User: The target is phosphoribosyl-dephospho-CoA transferase from Acinetobacter: MTTFQPHDLLWGMTPELLPNNVSQWVVEAVSEQRPVVVRRAVTNPRNIAVGIRGKQRSHRLALEMPVNAITKCVKPESLIDTDLSQFPHLQGKLAAVNNLMQGFNLSWGYTGSVGFELATGLKTVNENSDIDLLIRAHEPVSKLDAQNILGLLDQLNLKLDVQLQTPQGGVALREWAGTTGNVLLKRNDKAVLVDNPWG

The starting design is an 87-residue minibinder: LEELLRNRAFRDRLLRTLERVLPEARGEDARDVDRMANLIRQMNHSQDKGESTPGHYEATLEIMVDAMRRVLRAVERNPRVRRAFFQ

The predicted pose of the binder on its target:
């Protein structure tokens, strides 16, 4: 069975799976077959924590869905292969990011509004949107490597937000690269300060 | 202190102050000031993205309160830090 991780996009939610009394926009989003996003949370093994987004920025709802309801999964790292000619407003910026990131031996991908738009084709990104990147850092990324990655990315002069996904949780690349002490680790259960996000 | 840190405008003003203080701090004081600044940046970022649960928010806030107490001790003990902080 494929392991689902935070920031993966999932299809398979249906109106019948929704809790009673959800707002109409939630029913609409599910009925339009918009994907949900895997979230950090503690759940029983038969369920997975997800977030539903609607058409407006304020349209965000945290839910769970049965694992056996999942019909499709798109991972952030698969989105780097997207044909950018179909996204002319993103093409230049994402080509620059792709070119730089391919030089590292890391699993990475697009998340946030960029990832959602690439996965669905639905216009989501605007001029004020950050470009959200995720690095799947199962193995440790040293502070020196983090500093190198961040330095090169900063030269692109783009509004980038980069998260490292460790086995223990998420940590911001900028914090890991720049902090000499403890860093904030976002685990499934809570946020904590740790010396080393890998253990 | 906790109520002030919940306020976004207060966090933004504090961040500017800490950025001014950091070059004047040394050793442990610099680490404490830098940590607090980074926590503010992360809290602001999580709120801007709508990615924080109430549980993550409250846990981070508790961490920020403790981090700020360390900064305030540095302000009390170190004249250079204190001077920059109240500038």

How does it sit on the target?

Model: All structures and binding effects here are computed, with nothing measured in an assay. On binder helix 3, Asn38, Gln42, His45 and Ser46 hydrogen-bond to target Thr179, Glu175, Asp161 and Lys186 respectively, while Lys49 forms salt bridges with target Asp130 and Asp132. On helix 4, His56, Ala59 and Ile63 lie along the target stretch from Lys186 to Leu193. This design is the reference until a variant outranks it.

User: Binder Ile63 rests against target Val192 and Leu193. What does I63L do?

Model: It is predicted to be harmful. The binder can no longer be placed reliably. Leucine is similarly hydrophobic, so side-chain shape may matter in this background.

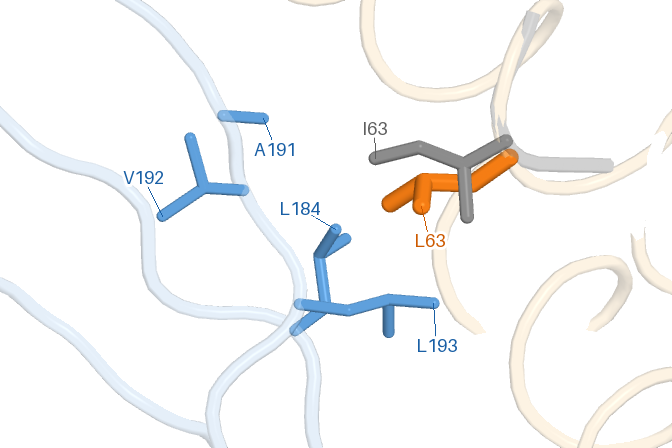
I63L is overlaid on the reference pose, with the old side chain gray, the new one orange and target residues, including Val192 and Leu193, blue. Only one of the repeated predictions is pictured each time, with dashes for its possible hydrogen bonds; the discussion ignores those that don't recur across predictions.

User: What about N38Y, where the asparagine hydrogen-bonds to target Thr179?

Model: That is a predicted loss. No dependable pose emerges, perhaps because the aromatic ring is too bulky to replace a small amide here.

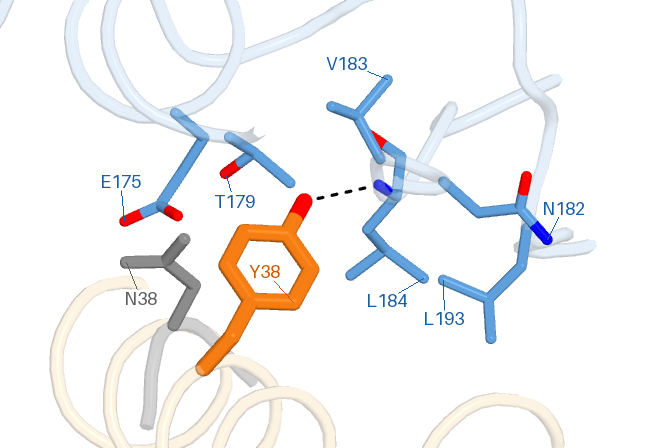
N38Y is shown with target Glu175, Thr179 and Asn182.

User: Binder Gln42 bonds to target Glu175 and leans on Leu184, while binder Ile63 meets Val192 and Leu193. How does Q42I/I63Y fare?

Model: It is inferior by the score, and its placement is uncertain. Isoleucine cannot make glutamine's hydrogen bond and tyrosine may crowd the hydrophobic patch, but their effects cannot be separated.

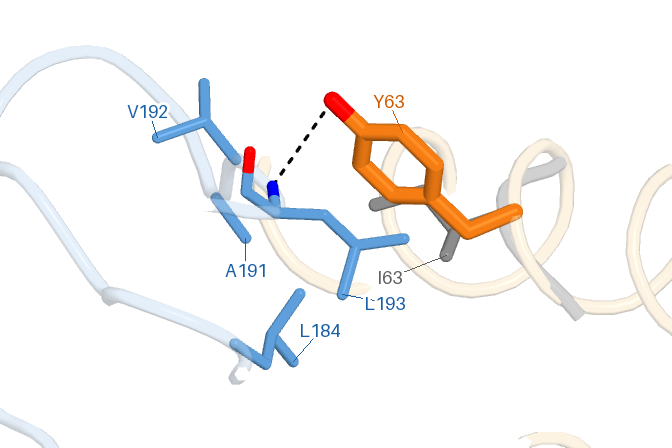
I63Y appears beside target Val192 and Leu193.

User: Binder Arg31 only grazes target Thr180. What happens with R31K?

Model: The edit is predicted to be harmless, with no advantage, so the reference stays. Lysine brushes the same residue, suggesting a peripheral position.

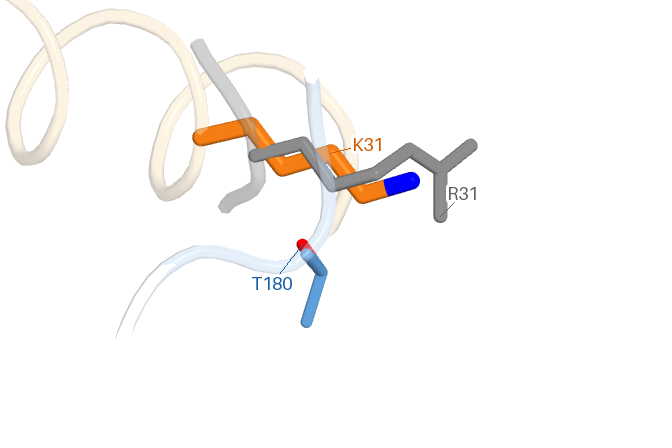
R31K is drawn with target Thr180.

User: N38L/H45K replaces the hydrogen-bond partners of target Thr179 and Asp161. What is the result?

Model: It is about level by the score and is not kept. Binder Lys45 forms salt bridges with target Asp130, Asp132 and Asp161, while binder Lys49 loses its hold on Asp130. Binder Leu38 just skims target Glu175. Gains and losses may cancel, with the two lysines competing for one acidic cluster.

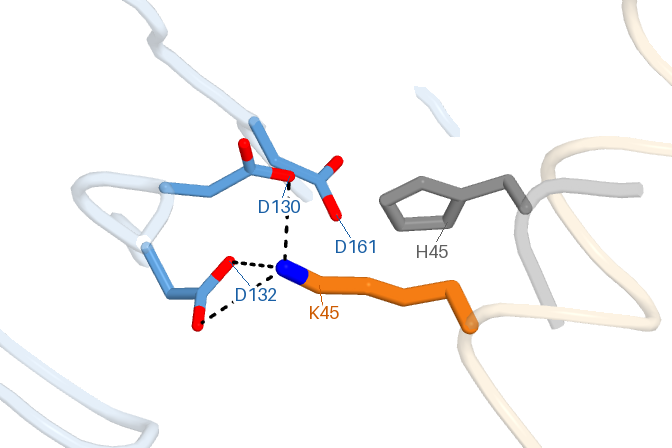
H45K is shown with target Asp130, Asp132 and Asp161.

User: And L39A/I63L? Binder Leu39 lightly contacts target Leu184 and Leu193, and binder Ile63 covers Val192 and Leu193.

Model: The pair brings a large predicted loss, with no trustworthy pose. It fares worse than I63L alone, so Leu39 may supply useful hydrophobic bulk at the interface or between the binder's helices.

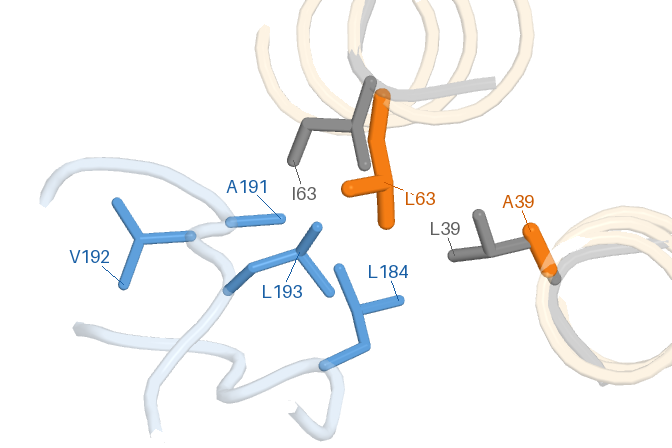
L39A/I63L is laid onto the reference pose near target Leu184, Val192 and Leu193.

User: What if Q42Y replaces the glutamine that touches target Glu175 and Leu184?

Model: That is predicted to be very harmful. The binding arrangement becomes uncertain. Tyrosine can donate a hydrogen bond, but its long, rigid side chain probably does not fit.

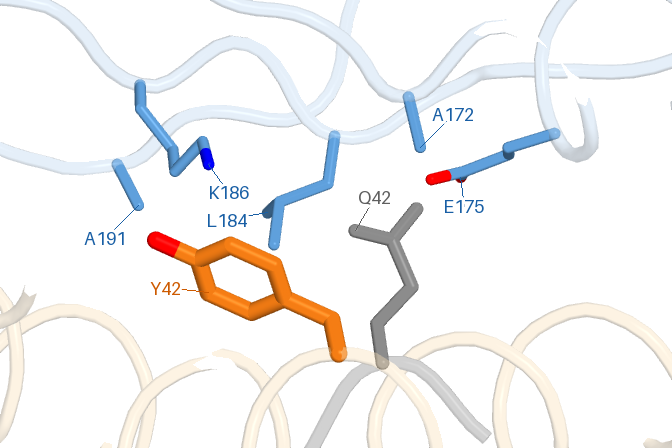
Q42Y appears among target Glu175, Leu184 and Lys186.

User: Q42Y/H56A also removes a histidine that lies against target Lys186, Lys190 and Ala191 and bonds to the Arg187 backbone. How does it compare?

Model: By the score it is far inferior to the reference, again without a reliable pose. Since Q42Y alone is already a large predicted loss, this says little about binder His56.

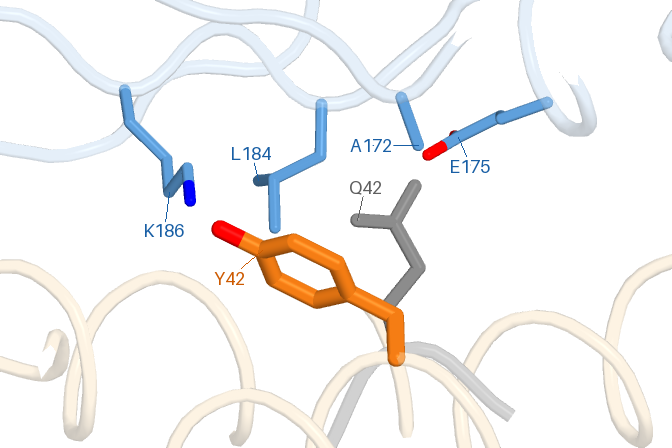
Q42Y from this pair is drawn with target Ala172, Glu175, Leu184 and Lys186.

User: What does Q42H do at that same contact with target Glu175 and Leu184?

Model: It is predicted to be harmless, and the reference stands. Histidine keeps both contacts and also leans on Glu175, so a compact polar ring seems acceptable. Binder Arg35 and the Lys49 backbone gain hydrogen bonds to target Asn182 and Arg53 respectively, though Lys49 loses its packing against target Asp130.

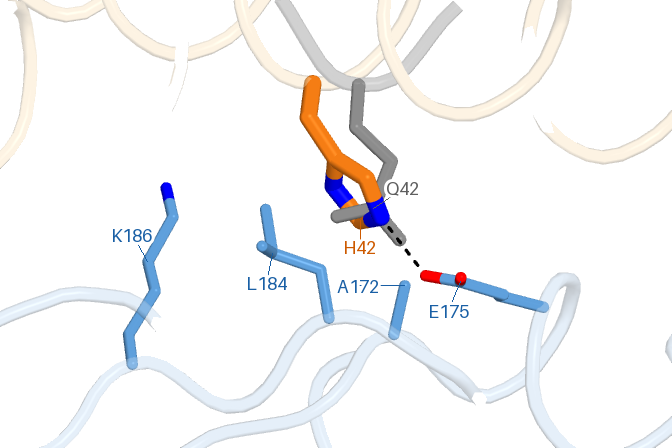
Q42H is shown beside target Glu175 and Leu184.

User: R31A trims the arginine that brushes target Thr180. Does that matter?

Model: There is no real predicted gain or loss, and the edit is not kept. Alanine makes no lasting target contact, so the long, charged side chain appears dispensable.

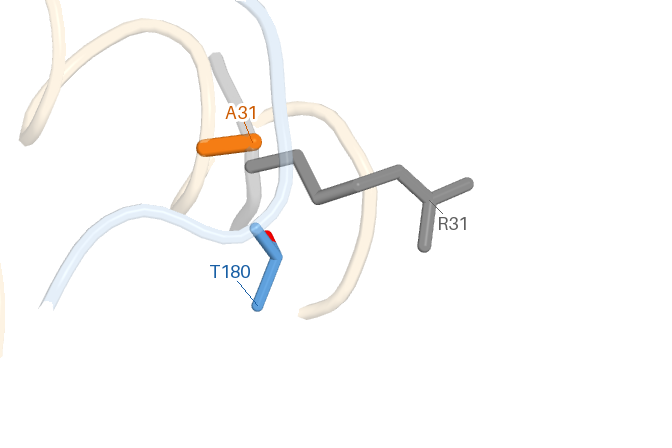
R31A appears with target Thr180.

User: Binder Lys49 pairs with target Asp130 and Asp132, and binder Ile63 sits on Val192 and Leu193. What about K49Y/I63Q?

Model: The predicted loss is large, and the binder finds no convincing placement. Removing a positive charge from an acidic cluster and putting an amide on a hydrophobic patch could each contribute.

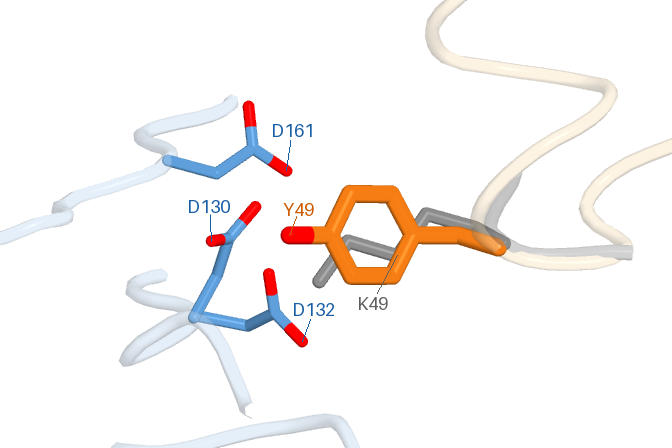
K49Y is overlaid on the reference pose with target Asp130, Asp132 and Asp161.

User: Q42N shortens the side chain that meets target Glu175 and Leu184. How does it fare?

Model: It is far superior by the score and becomes the reference. Asn42 keeps both contacts, binder Arg35 gains a hydrogen bond to target Asn182, and binder Asn38 settles against Glu175. The shorter amide may seat the helix better. The Arg35 bond alone is an unlikely explanation, since Q42H also produces it.

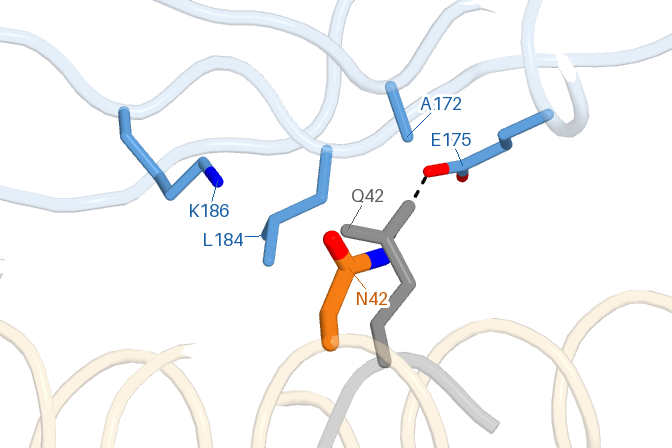
Q42N is drawn with target Glu175, Leu184 and Lys186.

User: With Asn42 in place, binder Arg35 bonds to target Asn182, and binder Ile63 still meets Val192 and Leu193. What does R35H/I63V do?

Model: It is predicted to be strongly harmful, leaving the pose unresolved. Both replacements are smaller and may fall short of their partners, but neither can be singled out.

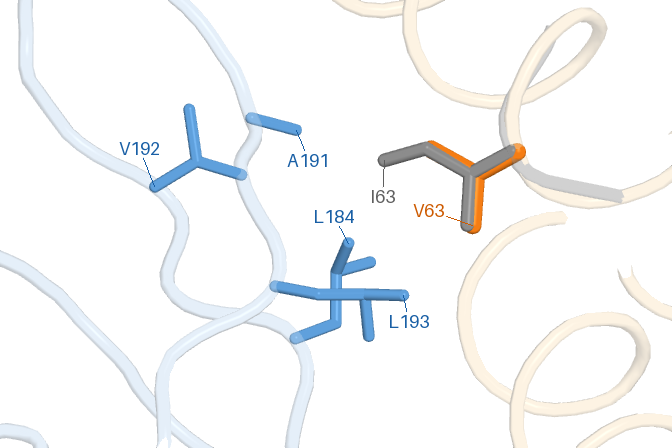
I63V is laid onto the reference pose beside target Val192 and Leu193.

User: Binder Ser46 now only skims target Lys186, while binder Ile63 rests on Val192 and Leu193. What about S46D/I63L?

Model: This is a large predicted gain, and both edits join the reference. Asp46 presses against Lys186 and forms a salt bridge, while Leu63 contacts Leu193. The charge pair is a plausible reason, given the predicted loss for I63L alone. However, that variant lacks Asn42 and S46D is never isolated, so the credit stays with the pair.

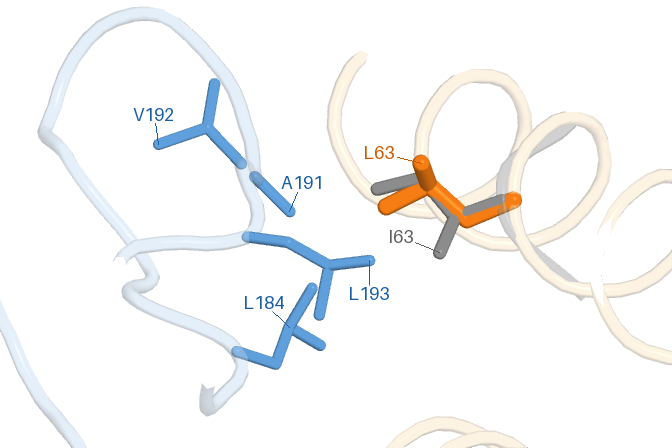
I63L is shown with target Leu184, Val192 and Leu193.

User: Binder Ala59 lies against target Ala191. What follows from A59L?

Model: The variant is far inferior by the score. Leucine contacts target Lys190 instead. Binder Asn38 regains its bond to target Thr179, but binder Lys49 loses a salt bridge to target Asp161. The extra bulk probably shifts the binder.

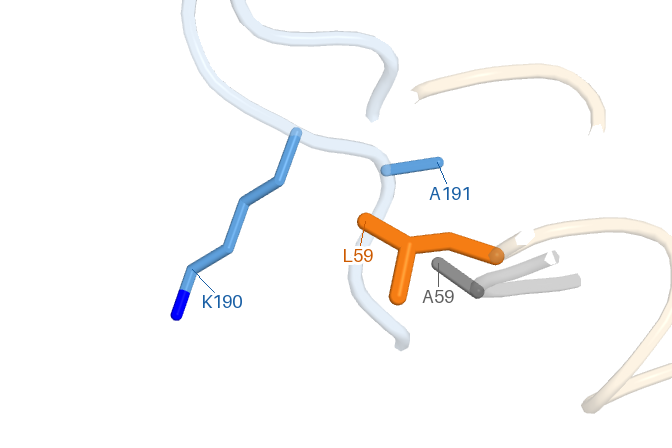
A59L appears beside target Lys190 and Ala191.

User: Binder Arg35 bonds to target Asn182, and binder Gly55 has no stable target contact. How does R35Q/G55A do?

Model: It is predicted to be helpful and becomes the reference. The direct contacts are faint: Gln35 brushes target Asn182 and Leu193, and Ala55 brushes Asp189 and Lys190. Elsewhere, binder Asp34 gains a hydrogen bond to target Thr179, and binder His56 meets target Arg40. Alanine may steady helix 4 better than glycine, though either edit could be responsible.

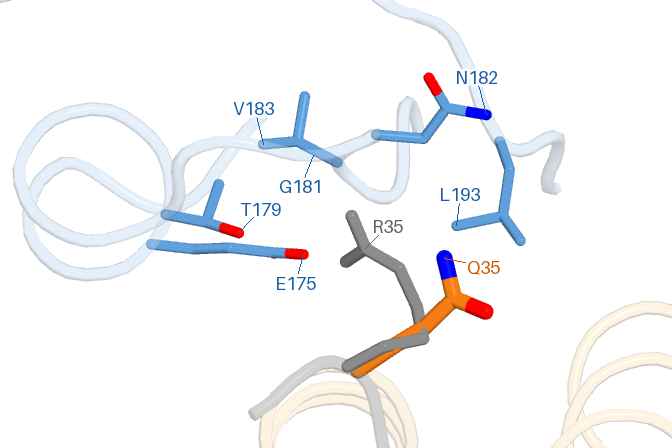
R35Q is drawn with target Thr179, Asn182 and Leu193.

User: Binder Asn38 leans on target Glu175. What does N38R do?

Model: It gives a predicted loss, so asparagine stays. Arginine forms a salt bridge with Glu175, touches target Thr179 and bonds to the Asn182 backbone. Binder His45 and Ala59 gain packing against target Asp161 and Ala191, while binder Asp34 loses its bond to Thr179. These mostly added contacts do not readily explain the result.

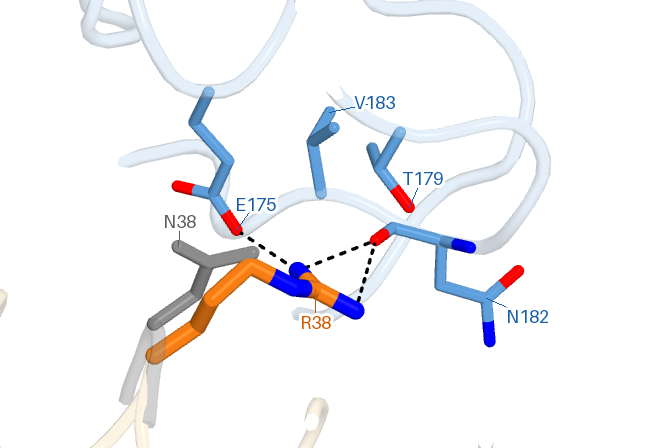
N38R is shown among target Glu175, Thr179 and Asn182.

User: Which design is best overall?

Model: The one carrying R35Q/Q42N/S46D/G55A/I63L, which is far superior to the start by the score and has a confidently predicted interface: LEELLRNRAFRDRLLRTLERVLPEARGEDARDVDQMANLIRNMNHDQDKGESTPAHYEATLELMVDAMRRVLRAVERNPRVRRAFFQ

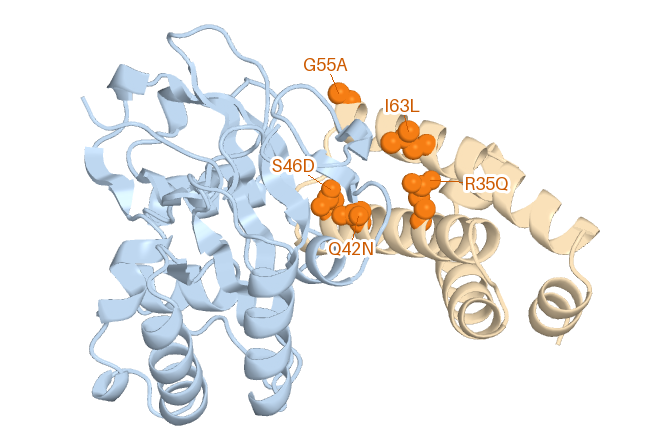
The whole final complex shows the target in pale blue and the binder in pale orange, with side chains that differ from the start as orange spheres.

User: What does this target want from a binder?

Model: The predictions favor matched charges along helix 3: Lys49 against target Asp130, Asp132 and Asp161, supported by His45 bonding to Asp161, and Asp46 against target Lys186. At binder position 42 they favor a compact polar residue, with asparagine bonding to target Glu175 and Lys186. Binder Asp34 and Asn38 add contacts with target Thr179 and Glu175.

They also favor aliphatic residues at binder positions 39 and 63 to cover target Leu184, Val192 and Leu193, although leucine at 63 fares well only alongside Asn42 and Asp46. Binder His56 holds the target loop around Arg187, Gln35 and Ala55 are favored as a pair, and position 31 is tolerant.

The changes to avoid, by these predictions, are tyrosine at 42, tyrosine or arginine at 38, leucine at 59 and probably a smaller residue at 39.